# Reading a minibinder interface on a cytochrome c domain

A cysteine from the Cys-X-X-Cys-His motif, the usual heme attachment sequence of c-type cytochromes, lies in this binding site. The target is a cytochrome c domain-containing protein from Bacteroidota, possibly one domain of it, and the binder is an 85-residue helical minibinder.

Target sequence: MKKKIGMFFGAAFALVTSIDTANAQVKVPENITALMNKYTCSACHRVDARLVGPAYTDVSKKKYTDAKIVELIYKPVPENWPGYPPMAPMTQVPKEDALVLAKYINSLDAKAKK

Starting binder: SAQAFLRFLEEPGKRAEGMDEDQVRMVEGQLDVFERWLLKEFPGPRKARLLRRFFRRLRRRLRRDPARALEEAIEDFRRVMREMA

This is the structural model for those sequences.
Amino acid sequence: MKKKIGMFFGAAFALVTSIDTANAQVKVPENITALMNKYTCSACHRVDARLVGPAYTDVSKKKYTDAKIVELIYKPVPENWPGYPPMAPMTQVPKEDALVLAKYINSLDAKAKK
Amino acid sequence: SAQAFLRFLEEPGKRAEGMDEDQVRMVEGQLDVFERWLLKEFPGPRKARLLRRFFRRLRRRLRRDPARALEEAIEDFRRVMREMA
Repeated sequence: MKKKIGMFFGAAFALVTSIDTANAQVKVPENITALMNKYTCSACHRVDARLVGPAYTDVSKKKYTDAKIVELIYKPVPENWPGYPPMAPMTQVPKEDALVLAKYINSLDAKAKK
Repeated sequence: SAQAFLRFLEEPGKRAEGMDEDQVRMVEGQLDVFERWLLKEFPGPRKARLLRRFFRRLRRRLRRDPARALEEAIEDFRRVMREMA
């Protein structure tokens, strides 16, 4: 004598959960976007993916100081990035703006802090 | 290498519409770096003449009309690459 009604709400496995498909897009602050456009950085760099030059997230993984990134903006070292085209010296970027960009790049690594 | 330069050219669409003199100068600086880099990849006097002619024409046009120059450069460079093949 078996009266076990198997209540099987089995549709849960077939649910395409609307799990966040936001593609992990990195939201870039407006002031950073403006500087990148003003100095043509966006022609070669994206924040989170390779374009012509390395992604800024890959630059942040190098653990450069802010001052070192500013130095590299003015005097790029192509040997640091084998397989990428060389970057022209960006001598027209004011030091203040280069420092803002450097601090932004290094902020990308802050999420990976232990 | 040639692929990286094409990607650089293909990004100028919207930004080229509003380029000021400083931005044009920055693009010219990067073009000089690309020219030297490509000349190393494509040795020989014939290929060098094709590349130097292409970059000379591009820099001249860039000073007059940056948006049109960068847009036209995509197909012009593809043609140069076919001639060098």

All structures and outcomes here are computed, so read every effect on binding as a prediction. Each candidate mutates the best design so far and is compared with it.

## The proline loop and the cysteine motif

What does Q30M+F34I do? On binder helix 2, Gln30 hydrogen-bonds to the backbone of target Pro86 and Ala88, while Phe34 rests against target Pro85.

The candidate ranks far lower, and the model cannot place it with confidence. Methionine cannot reproduce the amide's hydrogen bonds, and isoleucine lacks a ring to lay against proline. Either loss could matter.

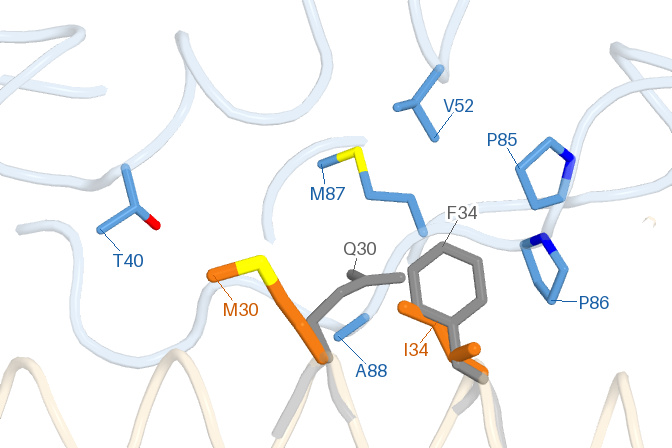
Q30M+F34I laid onto the earlier pose near target Pro85, Pro86 and Ala88, with old side chains gray, new ones orange and target residues blue. Here and below, any dashes link polar atoms that lie close in one sampled model; the description keeps to bonds found in a majority of the models.

How does F8Q fare? Phe8, on binder helix 1, lies against target Ala43 and the motif's Cys44.

It scores below the starting design, with no reliable pose. This small nonpolar patch probably suits a hydrophobic ring better than a polar amide.

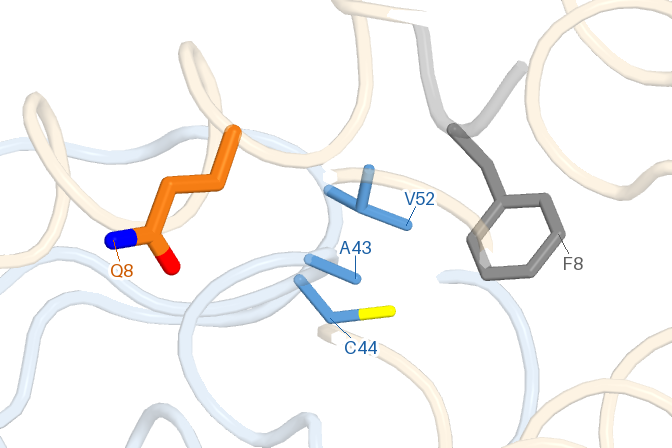
F8Q laid onto the earlier pose beside target Ala43, Cys44 and Val52.

What about Q30A, which changes the binder glutamine bonded to target Pro86 and Ala88 and leaves Phe34 in place?

It underperforms badly in silico, and its placement is uncertain. This single mutation shows that Gln30 matters in its own right, probably because its amide holds the loop's backbone, which neither alanine nor methionine can do.

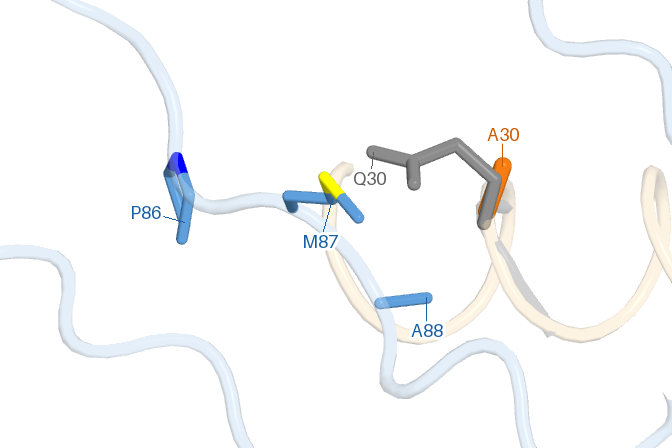
Q30A laid onto the earlier pose beside target Pro86, Met87 and Ala88.

Where does R15A rank? Arg15, on binder helix 1, only grazes target Ala43.

It ranks about level with the starting design and is not kept. Ala15 makes no lasting target contact, so the arginine apparently contributes little.

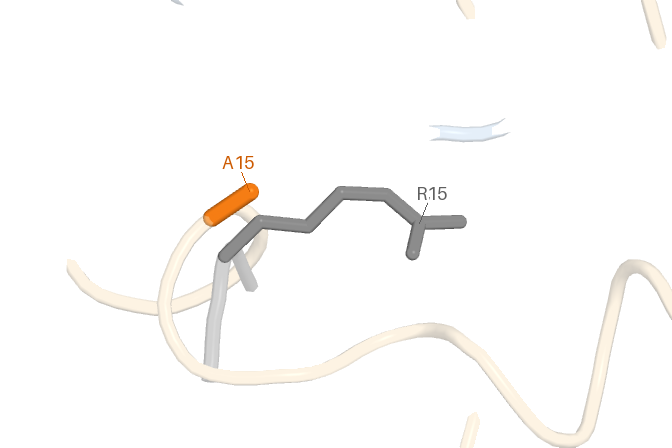
R15A, with the old binder laid onto the new pose and no target residue near enough to draw.

What follows from V33G? Valine here, on binder helix 2, sits against target Pro86 and Ala88.

The candidate scores far below the starting design and has no dependable pose. Glycine removes the nonpolar side chain and tends to loosen helices, and both effects may contribute.

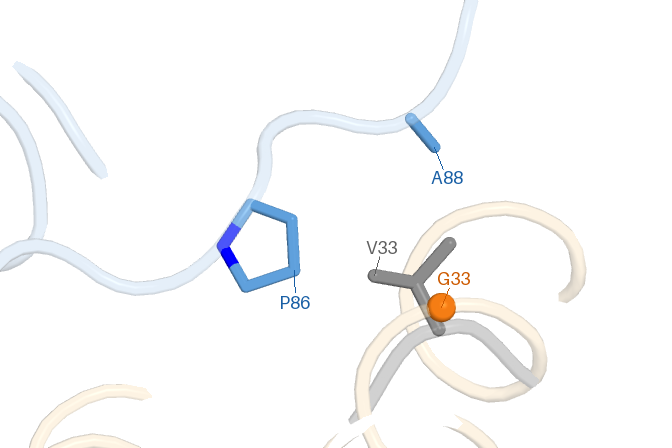
V33G beside target Pro86 and Ala88.

How does W37L compare? Trp37, further along the same binder helix, covers target Pro85 and Pro86.

It ranks much lower, again without a trustworthy pose. Proline rings stack well on aromatic faces, and leucine, although hydrophobic, probably cannot replace the broad indole.

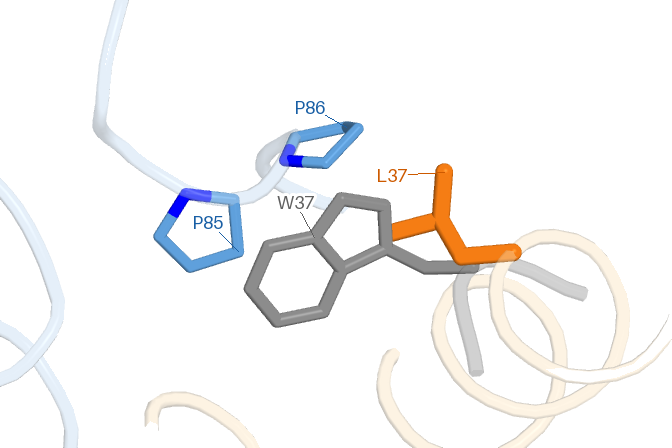
W37L beside target Pro85 and Pro86.

## Helix 1 and the neighboring face of helix 2

What happens with A4Y+R15M? On binder helix 1, Ala4 touches target Pro85, and Arg15 skims target Ala43.

The pair outperforms the starting design in silico and becomes the best design so far. Tyr4 keeps the contact with target Pro85 and extends to Arg50 and Val52, while Met15 meets target Asn37. Added packing is a plausible cause, but neither mutation is tested alone, so the credit cannot be divided.

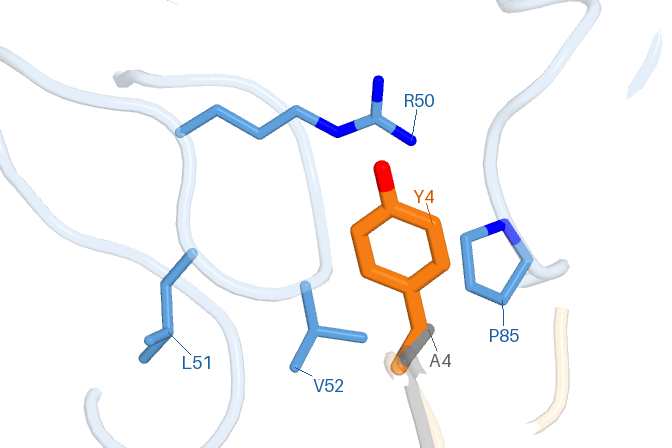
A4Y near target Arg50, Leu51, Val52 and Pro85, with the old binder laid onto the new pose.

What is the effect of M26F+E72F? Met26, on binder helix 2, nestles against target Tyr39, Met90 and Gln92. Glu72, on helix 4, has no lasting target contact.

This candidate scores well below the best design so far. Phe26 meets target Thr40 and Met90, losing Tyr39 and Gln92, and Phe72 stays off the target. Binder Gln23 also loses its hydrogen bond to target Lys38 and its packing on Thr40. The rigid ring may disturb this corner, though an effect of E72F cannot be excluded.

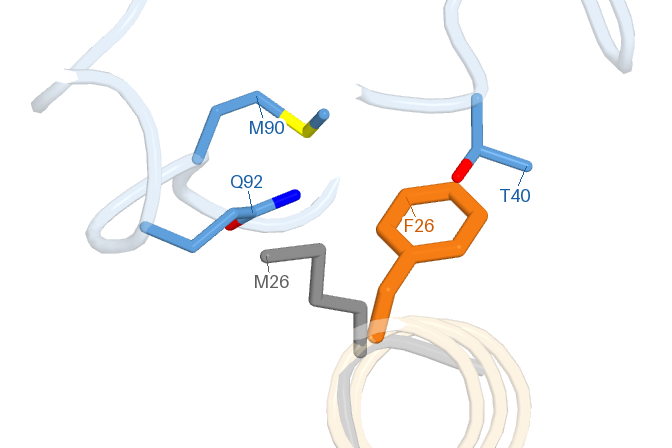
M26F near target Thr40, Met90 and Gln92, with the old binder laid onto the new pose.

Where does G13Q land? Gly13 belongs to binder helix 1 and makes no sustained contact with the target.

The ranking is essentially unchanged, and the mutation is left behind. Gln13 does not engage the target either, and any benefit from replacing a helical glycine fails to show.

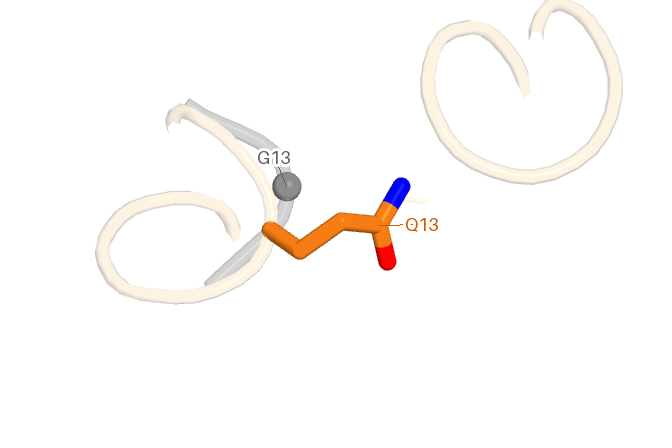
G13Q, with no target residue near enough to draw.

What comes of R7E+M26F? Binder Arg7, on helix 1, lies against target Leu51 and hydrogen-bonds to its backbone, while Met26 contacts target Tyr39, Met90 and Gln92.

The combination underperforms heavily in silico, leaving no credible pose. Glutamate reverses the charge and cannot donate arginine's hydrogen bond. Phe26 is now common to two poor candidates, which makes it suspect without proving it responsible.

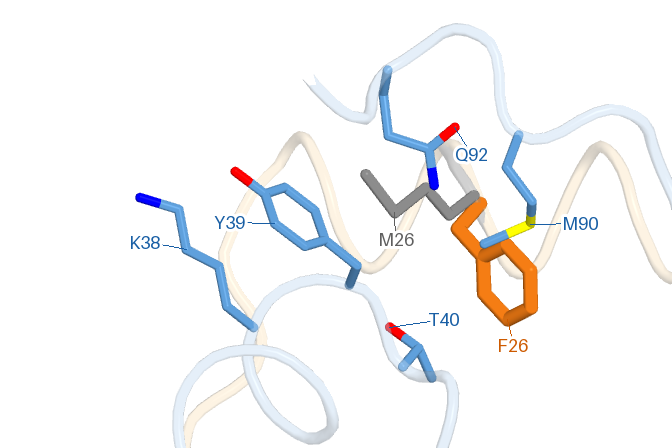
M26F beside target Lys38, Tyr39, Thr40, Met90 and Gln92.

How does D22M perform? Asp22, early in binder helix 2, just brushes target Gln92.

It scores above the best design so far and is carried forward. Met22 settles against target Lys38, Tyr39 and Gln92. Its long, flexible side chain probably covers the tyrosine ring and the nonpolar stems of the other two better than a short carboxylate can.

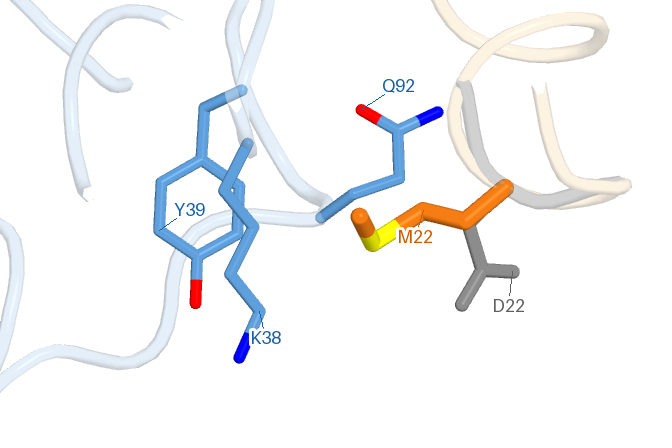
D22M beside target Lys38, Tyr39 and Gln92.

What does P12A change? Pro12 sits within binder helix 1, without any persistent target contact.

The candidate ranks higher and becomes the best design so far. Ala12 only brushes target Ala43, but binder Arg7 gains packing against target Leu51 and Val52. Proline disrupts a helix's hydrogen bonding, so alanine may help indirectly, by seating the helix better.

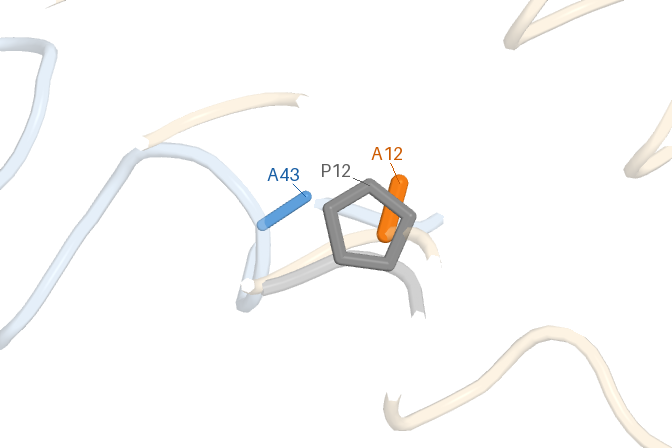
P12A near target Ala43.

What results from F8D, which replaces the binder ring lying on target Ala43 and Cys44 with a carboxylate?

It ranks far lower. Asp8 forms a salt bridge with target Arg46, but the pose shifts. Binder Gln30 picks up target Met87, while Tyr4 loses its hydrogen bond to target Arg50 and its packing on Arg50 and Val52. As with glutamine, a polar group seems a poor substitute for the ring, even with a charged partner available.

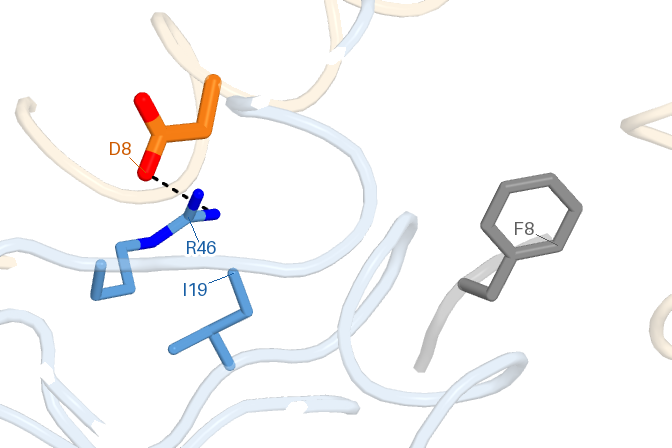
F8D with target Ile19 and Arg46, the old binder laid onto the new pose.

## The surroundings of target Tyr39

How does Q23L score? Gln23, on binder helix 2, hydrogen-bonds to the backbone of target Asn37 and Lys38 and leans on Thr40.

It falls far below the best design so far. Leu23 touches target Tyr39 and Thr40 but cannot make those hydrogen bonds, and binder Met22 loses contact with target Lys38. Nonpolar packing apparently does not compensate for leaving these backbone groups without their partner.

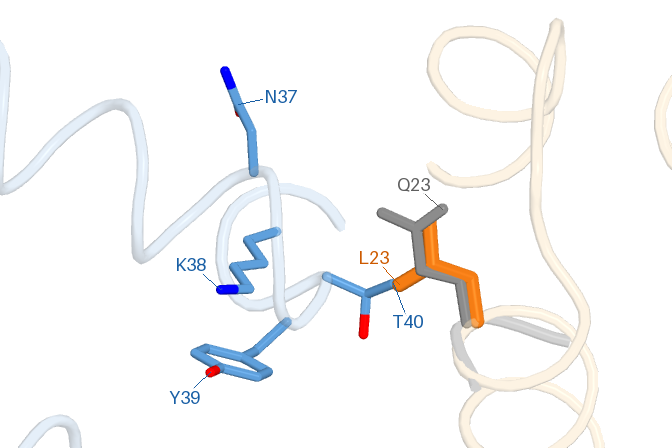
Q23L beside target Asn37, Lys38, Tyr39 and Thr40.

What about M26I+G29V? On binder helix 2, Met26 now rests on target Tyr39 and Gln92, and Gly29 grazes target Ala88.

The two designs score about the same, so the pair is not adopted. Ile26 contacts target Tyr39, Met90 and Gln92, while Val29 only skims target Ala88 and Pro89. Position 26 seems to accept another aliphatic side chain, although the two mutations could offset each other.

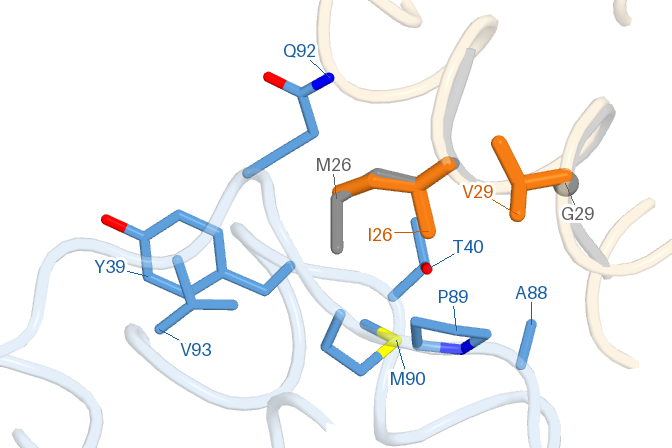
M26I+G29V near target Tyr39, Ala88, Pro89, Met90 and Gln92.

## The Arg50 loop and the Gln92 edge

Where does Y4F+R25H stand? Binder Tyr4 hydrogen-bonds to target Arg50 and lies against Arg50, Val52 and Pro85. Arg25, on binder helix 2, has only a glancing contact with target Gln92.

The candidate ranks roughly even and is not kept. Phe4 gives up target Arg50 but packs against Val52, Tyr84 and Pro85, and His25 remains marginal at target Gln92. This suggests that the ring at position 4 matters more than its hydroxyl.

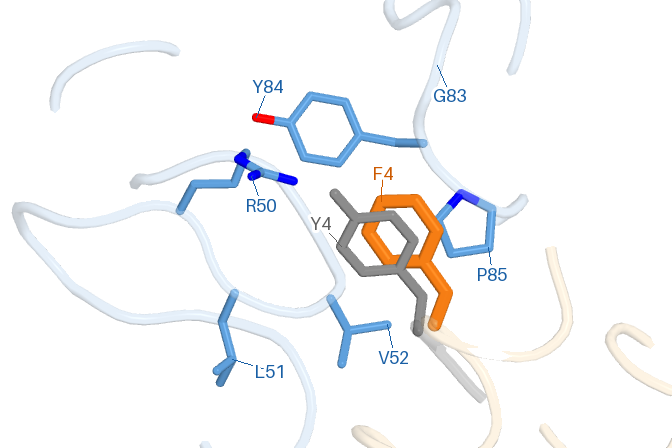
Y4F near target Arg50, Val52, Tyr84 and Pro85.

What does R7H+R25W do? Binder Arg7 lies along target Leu51 and Val52, and Arg25 scarcely reaches target Gln92.

The pair underperforms in silico and is dropped. His7 loses target Leu51 and only brushes Val52, while Trp25 packs against target Gln92 and binder Gln23 gains contact with target Lys38. Histidine may be too short to replace arginine, but the tryptophan could share the blame.

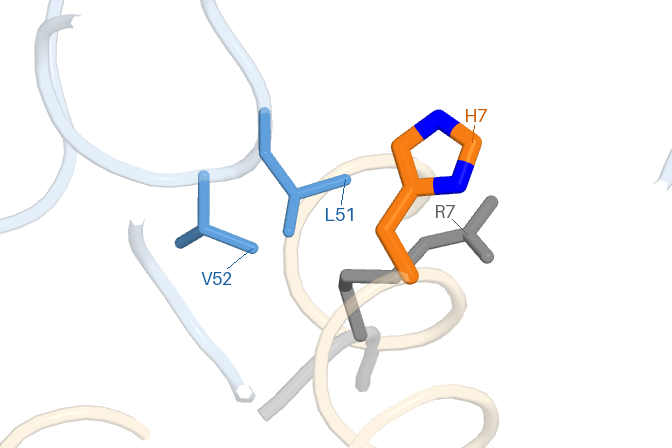
R7H beside target Leu51 and Val52.

## The whole interface

The best design overall carries A4Y+P12A+R15M+D22M. It ranks far higher than the starting design, and its interface is predicted with confidence.

Final binder: SAQYFLRFLEEAGKMAEGMDEMQVRMVEGQLDVFERWLLKEFPGPRKARLLRRFFRRLRRRLRRDPARALEEAIEDFRRVMREMA

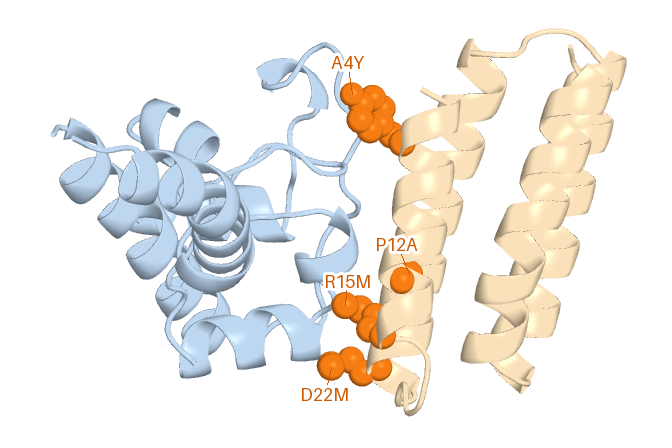
The final complex, with the target pale blue, the binder pale orange and side chains that differ from the start shown as orange spheres.

On binder helix 2, the predictions favor glutamines at 23 and 30 to hydrogen-bond with the target backbone at Asn37 and Lys38, and at Pro86 and Ala88. They favor nonpolar cover for the target's proline loop from Val33 and the broad ring of Trp37, with Phe34 alongside but never tested alone. Around target Tyr39, they favor methionine at binder position 22 and an aliphatic side chain at 26.

On helix 1, they favor Phe8 against target Ala43 and Cys44, and alanine over proline at 12. Paired mutations lend more tentative support to an aromatic ring at 4, a long arginine at 7 and methionine at 15, which finally rests on target Thr40, Ser42 and Ala43. Binder Glu11 forms a salt bridge with target Arg46, though its importance is untested.

The predictions argue against polar replacements at binder position 8, nonpolar replacements at 23 or 30, smaller side chains at 33 or 37, and probably phenylalanine at 26. They favor adding packing at the edges of the site while preserving the backbone hydrogen bonds and ring contacts at its center.